Substitutions in a minibinder for integration host factor subunit beta

The target, integration host factor subunit beta from Halomonas organivorans: MTKSELIEQIAMRQPELSVKDVEAAVRMILDDITDTLADGGRVEIRGFGSFSLHYREPRIGRNPKTGEPVALDGKFVPHFKPGKELREQVDASRALGY

The starting design, an 85-residue minibinder: MSEFSDLEIELLIKILAIAELFDEDDEEDFVEFAKDLMAYHKELYGDSPEAKRSRLVFLELFGSILKEKFGFSDEEVEKFIKENQ

Structure prediction before any mutation:
């Protein structure tokens, strides 16, 4: 799936909106998500997990054009956290048998 | 195939937004992020035909980003998709 195909799928769900209006709304949503993450916030998908920025330590990567080793500075990169914590909490409650 | 669940749409939108936060030098980090996400989806939803179709949809989006932002060839994208279904 491409970005354009995603926009078409969303437009099919919102027939009262033009494709141009859907594109604009999608851009606003993308900006909101990236701004939230960049500000140190968290973005969630209920029942699935969440996304945030986590610090990645300095490391040796590779130059994509030459394949040569490249020293990469430490930086914040996106990270996914599973929603297992909610499931584990429910399972722990059932198992306690108090 | 033309209809997607709310989860699929929401995750696709978030993948697009999140990809903008990786620099071109962060290819390895982006690939690891994609693999971890697919592995978690497989753990949660298994390998039903519906779950496999969803992962293919996500992997095709990851593949398009790998090609456009990180310079993957069509062959490298095909390999990535096959290895992560």
């Amino acid at each position: 799936m491409t970005k354009s195909e995603l926009i078409e799928q969303i437009a099919m769900r919102q027939p009262e909106l033009s494709v141009k209006d859907v594109e604009a709304a999608v851009r606003m949503i993308l900006d909101d998500i990236t701004d939230t993450l960049a500000d140190g916030g968290r973005v969630e998908i209920r029942g699935f997990g969440s996304f945030s920025l986590h610090y990645r330590e300095p490391r040796i990567g590779r130059n994509p054009k030459t394949g040569e080793p490249v020293a990469l500075d430490g930086k914040f990169v996106p990270h996914f956290k599973p929603g297992k914590e909610l499931r584990e909490q429910v399972d722990a409650s059932r198992a306690l048998g108090y | 195939m033309s209809e997607f669940s709310d989860l699929e749409i929401e995750l696709l939108i978030k993948i697009l937004a999140i990809a903008e936060l990786f620099d071109e030098d962060d290819e390895e980090d982006f690939v690891e992020f994609a693999k971890d996400l697919m592995a978690y989806h497989k753990e949660l939803y298994g390998d039903s035909p519906e779950a496999k179709r969803s992962r293919l949809v996500f992997l095709e989006l990851f593949g398009s980003i790998l090609k456009e932002k990180f310079g993957f060839s069509d062959e490298e994208v095909e390999k990535f998709i096959k290895e992560n279904q």

The site spanned the target's N-terminal helices and its strands. The binder's first helix lay along hydrophobic target residues including L6, I10, L30, I33 and I45, while its second covered target F48, F51 and F80. Binder acids paired with target R13, R27, R56, R59 and K75. All structures and outcomes here were computed, and none was measured in an assay.

Design 1. With Y to E at position 40, Y to S at position 45 and L to K at position 56, recognition of the target was predicted to deteriorate sharply. Binder Y40 had packed on target F48, F80 and P82 and hydrogen-bonded to the target backbone, whereas E40 kept only P82. Binder S45 lost target F48, position 56 had no steady contact either way, and the pose shifted. A charge beside this aromatic patch may have been unwelcome, but no single substitution could be blamed.

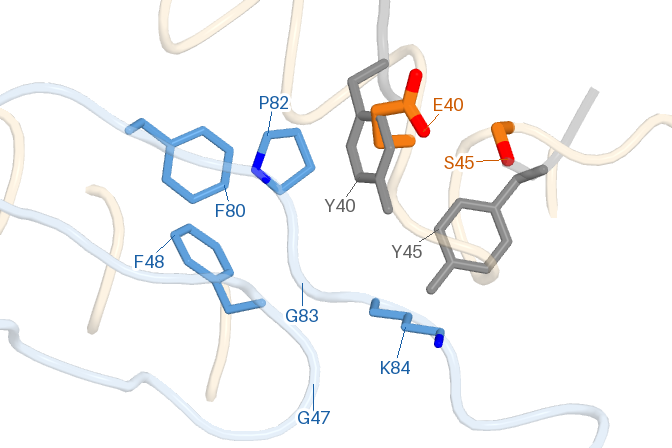
Y to E at position 40 and Y to S at position 45 near target F48, F80 and P82, with old side chains gray, new ones orange and target residues blue. These views use one predicted model apiece and draw its polar contacts as dashes; a bond that most other predictions lack is treated as absent in the text.

Design 2. For L to P at position 37, the computed call was that binding went far down. Binder L37 had rested against target F48, F51 and F80, and the variant could not be placed with confidence. Proline lacks a backbone amide hydrogen, so it probably disturbed the second helix as well as removing leucine's packing.

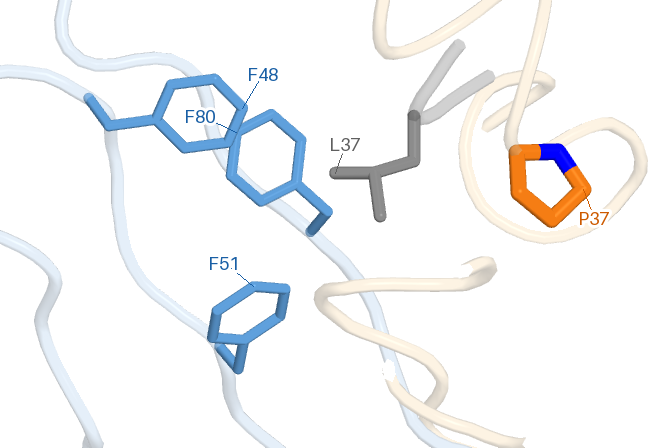
L to P at position 37, laid onto the earlier pose beside target F48, F51 and F80.

Design 3. The verdict on D to N at position 6, L to A at position 7 and I to T at position 13 was greatly reduced predicted binding. Binder N6 lost the salt bridge to target R13, and A7 no longer reached target F48. Binder I13 had packed on target I10, but the smaller, polar T13 only grazed that hydrophobic surface. Any of these losses could have mattered.

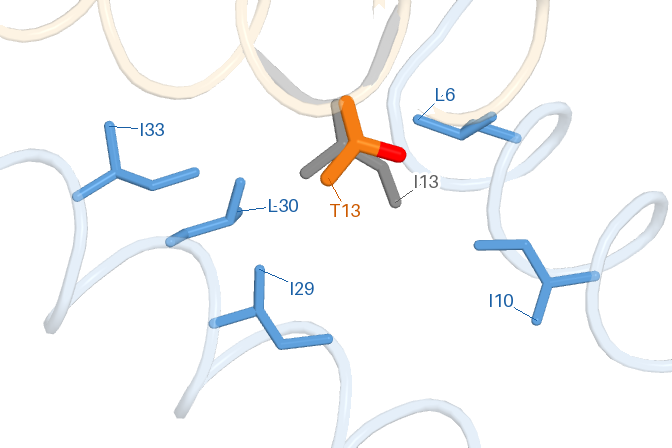
I to T at position 13 among target L6, I10, I29, L30 and I33.

Design 4. The mutant with F to I at position 33, Y to D at position 40 and E to P at position 60 was expected to bind far less avidly than the best design so far, still the starting one. Binder F33 and Y40 had covered the target's aromatic patch, and E60 had hydrogen-bonded to the backbone of target M1. No reliable pose emerged, leaving the cause uncertain, though proline in the third helix was one suspect.

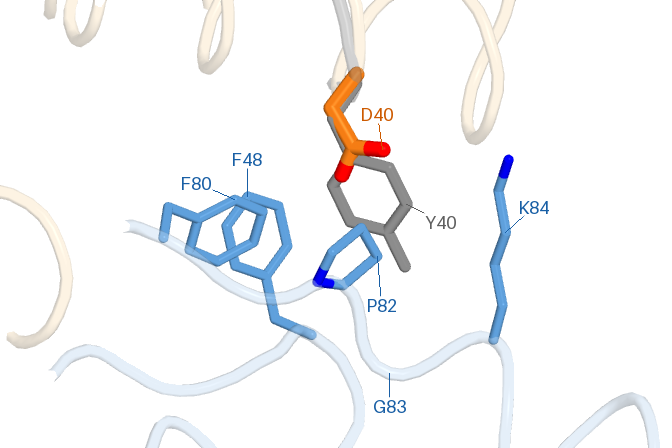
Y to D at position 40, laid onto the earlier pose near target F48, F80 and P82.

Design 5. Computationally, the binder carrying E to V at position 27, D to Y at position 47 and V to A at position 57 bound more favorably than the best design so far. Binder E27 had only brushed target P64, while V27 packed against it, a sensible match of nonpolar surfaces. Position 57 traded packing on target M1 for a backbone hydrogen bond, and position 47 had no steady contact before or after. The credit could not be divided, and all three substitutions were carried forward.

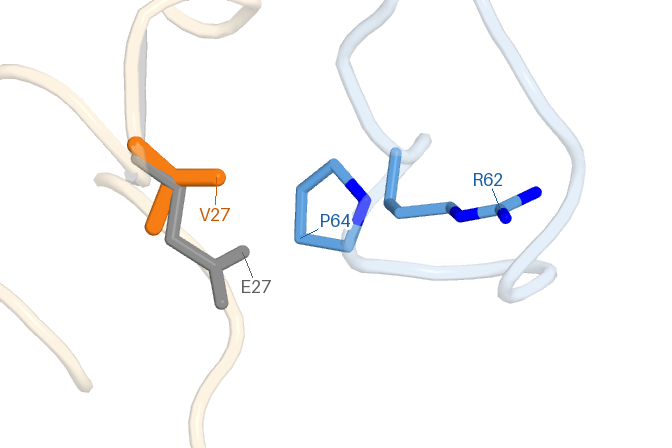
E to V at position 27 beside target R62 and P64.

Design 6. With E to R at position 28, modelled recognition continued essentially unaltered. A salt bridge to target R59 gave way to two positive side chains packed together. That bridge was apparently worth little, or the packing made up for it. The substitution was not kept.

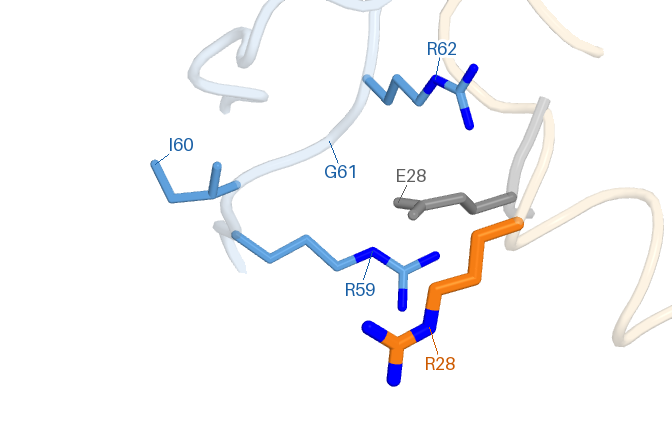
E to R at position 28 near target R59 and R62.

Design 7. The call for L to A at position 37 with L to V at position 44 was a steep drop in predicted binding. Binder A37 still touched target F48 and F80 but lost F51, and V44 lost its hold on target F48. Shorter side chains probably left the aromatic patch poorly covered, although their separate effects were unknown.

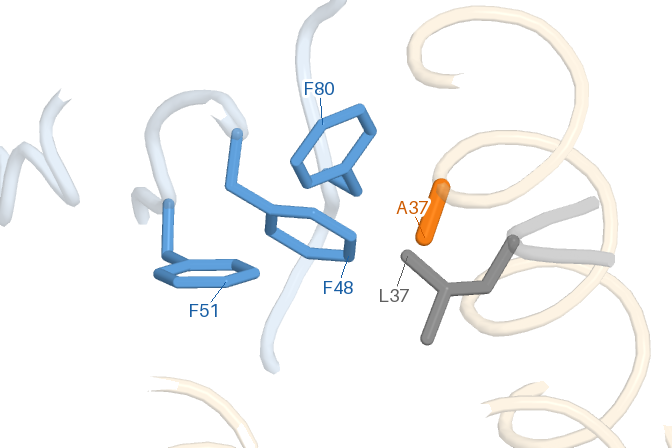
L to A at position 37 facing target F48, F51 and F80.

Design 8. The verdict on S to P at position 5 was roughly unchanged computed binding. Binder S5 had only skimmed target R13, and P5 made no steady contact. This loop position just ahead of the first helix seemed able to accommodate proline, but serine stayed.

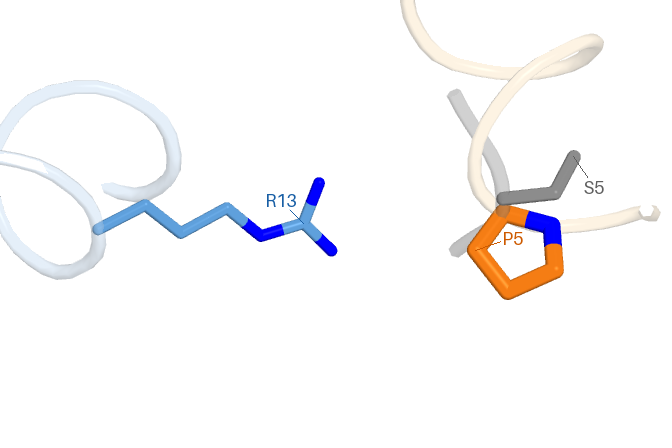
S to P at position 5 near target R13.

Design 9. The mutant with F to I at position 22 was predicted to bind less avidly than the best design so far. Both side chains packed on target P78, and contacts elsewhere were both gained and lost, so the contacts offered no clear explanation. A flat aromatic ring may fit against proline better than a branched side chain does.

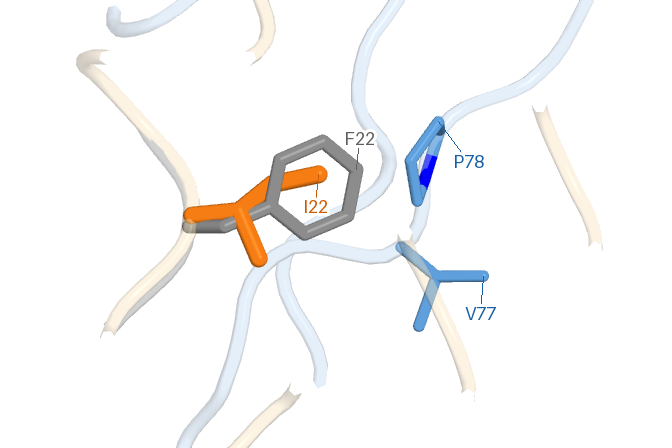
F to I at position 22 beside target V77 and P78.

Design 10. In the computation, the binder carrying L to K at position 12 and F to L at position 70 bound far less favorably than the best design so far. Binder L12 had packed on target M1 and L6, but K12 kept only L6, and binder F4 lost its contacts with target M1, Q9 and R13. Position 70 gave up only a faint touch on target P64. Charge at the hydrophobic position 12 was the likelier cause, though it was not tested alone.

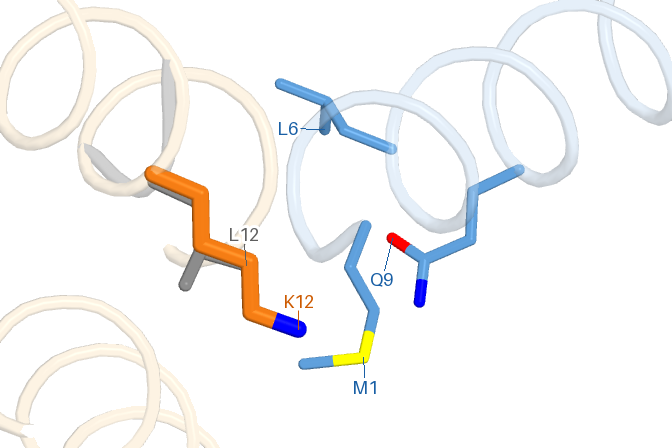
L to K at position 12 near target M1, L6 and Q9.

Design 11. With L to Y at position 16 and D to S at position 26, recognition was expected to deteriorate severely. Binder Y16 gained a hydrogen bond to target K3 and kept packing on K3 and L30, but lost L6. Binder S26 gave up salt bridges to target R56 and K75. Neither the new hydrogen bond nor a fresh bridge from binder D25 to target K75 appeared to compensate.

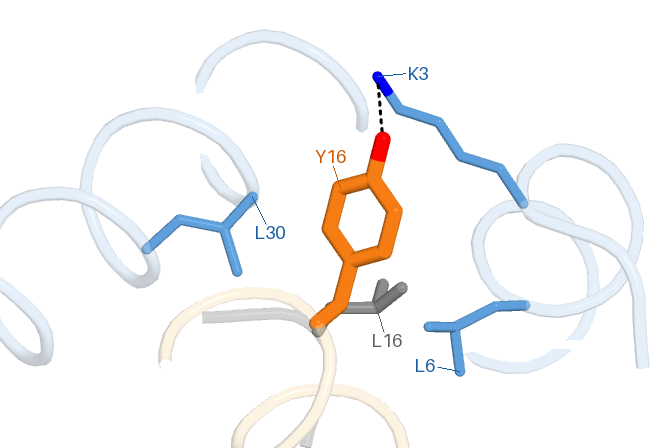
L to Y at position 16 near target K3, L6 and L30.

Design 12. For S to Q at position 2, F to W at position 22 and D to Y at position 23, the modelled call was much weaker binding. Previously, binder S2 had grazed target Q9, F22 had packed on target P78, and D23 had paired with target K75. The variant's position on the target was uncertain, so crowding of the loop by two larger rings remained only a guess.

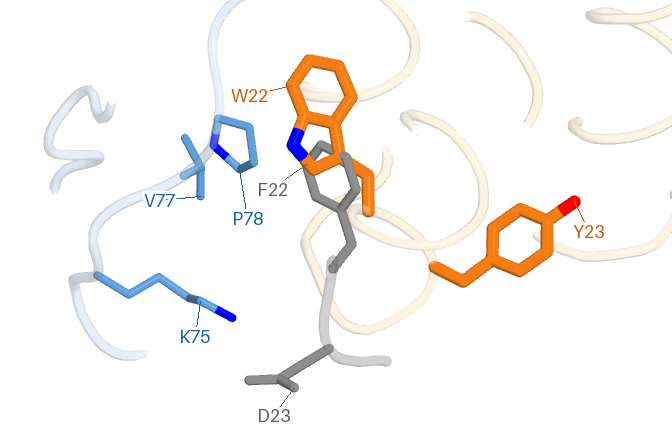
F to W at position 22 and D to Y at position 23 near target K75, V77 and P78.

Design 13. The verdict on A to V at position 17 was heavily reduced predicted binding. Binder A17 had nestled against target L30 and I33. Valine also reached target I29, but its neighbor in the binder, L16, lost target L30. The space was probably too tight for a branched side chain, and valine also suits helices less well than alanine.

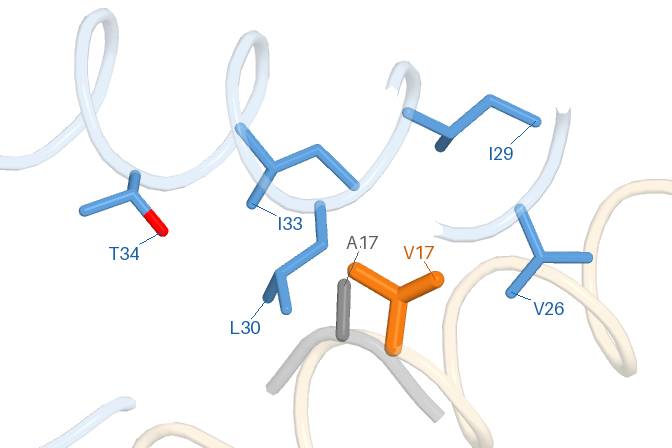
A to V at position 17 facing target I29, L30 and I33.

Design 14. The mutant with L to E at position 7, I to V at position 9 and E to R at position 10 was computed to bind far less avidly than the best design so far. Binder positions 7 and 10 both lost target I45, while the shorter V9 kept target I10 and R13 but lost L6 and Q9. Thinner packing along the first helix plausibly contributed, with no substitution singled out.

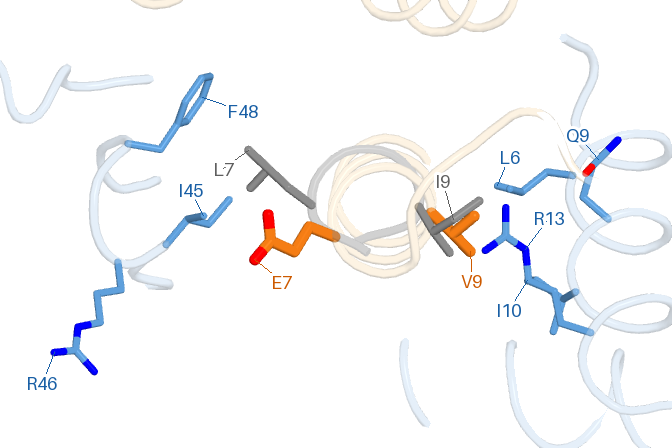
I to V at position 9 and L to E at position 7 near target L6, I10, R13 and I45.

Design 15. Computationally, the binder carrying K to M at position 14 and Y to G at position 40 compared favorably with the best design so far. Binder M14 kept lysine's contacts with target V43, I45 and F51 and added I33, bringing an uncharged, flexible chain to a hydrophobic pocket. Binder G40 gave up tyrosine's packing and hydrogen bonds, while H41 now packed on target F48. Methionine was the more obvious benefit, but only the pair was tested. Both were carried forward, showing that the tyrosine was dispensable in this setting.

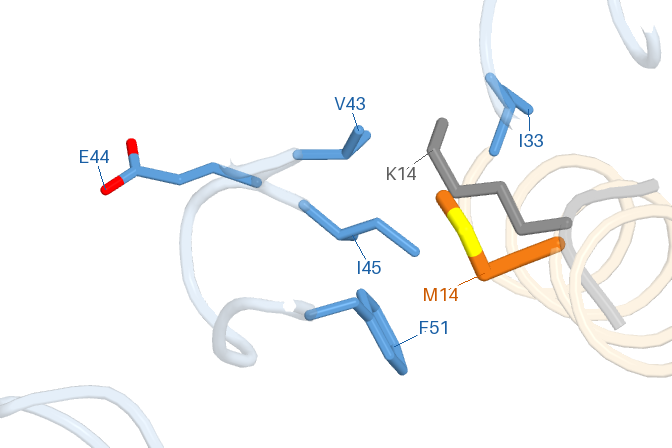
K to M at position 14 among target I33, V43, I45 and F51.

Design 16. With D to S at position 23, recognition was predicted to improve, even though the salt bridge to target K75 vanished and serine made no steady contact. Binder E28, D29 and V31 gained packing on target L72, V77 and P64 respectively, while binder F33 lost target H79 and F80. Removing a charge from this acidic loop may have let the second helix settle differently. The substitution was carried forward.

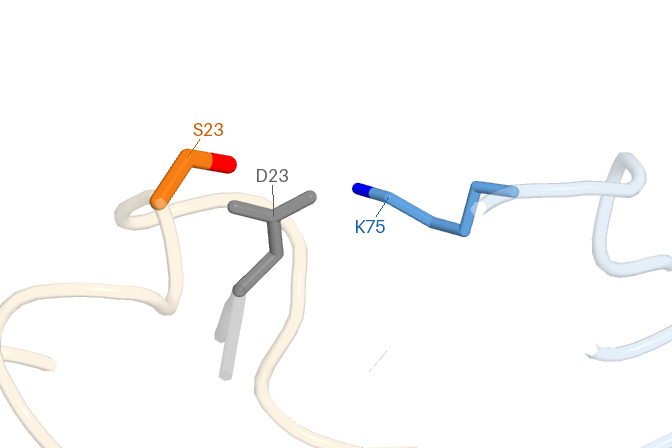
D to S at position 23 near target K75.

Design 17. The call for M to F at position 14 was that computed binding went down. Phenylalanine touched the same target residues as methionine, I33, V43, I45 and F51, and contacts were even added elsewhere, so lost contacts did not explain the result. The rigid ring perhaps fitted the pocket less comfortably than a flexible chain.

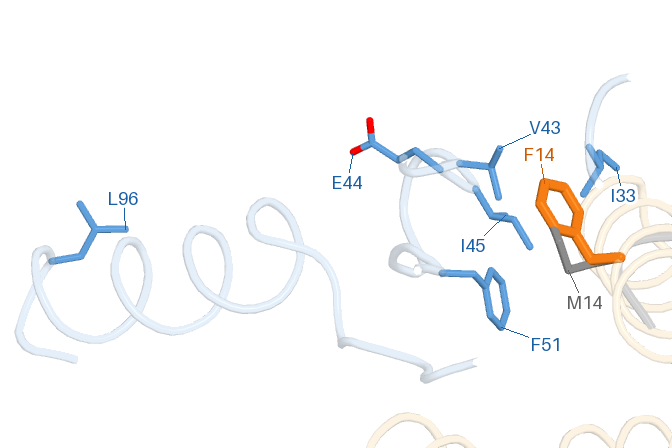
M to F at position 14 among target I33, V43, I45 and F51.

Design 18. The verdict on L to Q at position 16 with D to Q at position 29 was a large reduction in predicted binding. Binder Q16 kept target K3 but lost the hydrophobic L30. Binder Q29 packed on target R56 but lost the salt bridge to it, along with the contact on target V77. The third helix also let go of target M1 and T2. Either substitution could have been responsible.

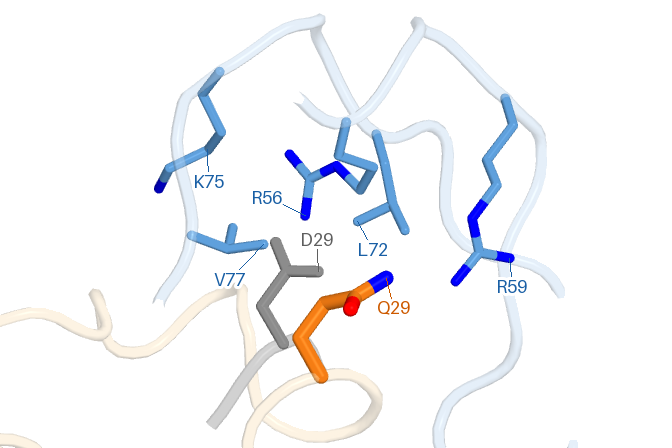
D to Q at position 29 near target R56, K75 and V77.

The best design overall was design 16: MSEFSDLEIELLIMILAIAELFSEDDVEDFVEFAKDLMAGHKELYGYSPEAKRSRLAFLELFGSILKEKFGFSDEEVEKFIKENQ

It carried K to M at position 14, D to S at position 23, E to V at position 27, Y to G at position 40, D to Y at position 47 and V to A at position 57. It was predicted to bind far better than the starting design, with a confidently modelled interface.

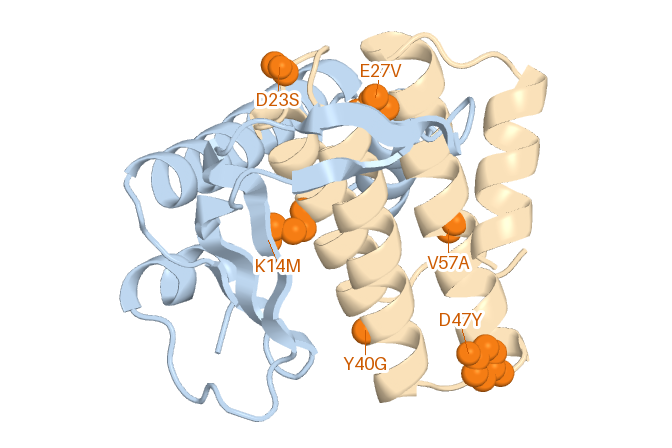
The whole final complex, with the target pale blue, the binder pale orange and side chains that differ from the start as orange spheres.

For this target, the predictions favored well-fitted hydrophobic side chains. The clearest evidence came from single substitutions: binder position 17 preferred alanine to valine against target L30 and I33, position 14 preferred methionine to phenylalanine by target I45 and F51, and position 22 preferred phenylalanine to isoleucine on target P78. Combined substitutions suggested keeping binder L12 and L16 on the target's N-terminal region, keeping L37 and L44 over target F48, and using a nonpolar residue at position 27 against target P64.

Salt bridges appeared unequal. Those from binder positions 23 and 28 were dispensable, whereas designs replacing D6, D26 or D29, which paired with target R13, K75 and R56, fared badly, always alongside other changes. The predictions argued against proline at helical position 37 and extra bulk at position 17. Less directly, they argued against shortened or polar side chains on the hydrophobic face, with glycine at position 40 a tolerated exception.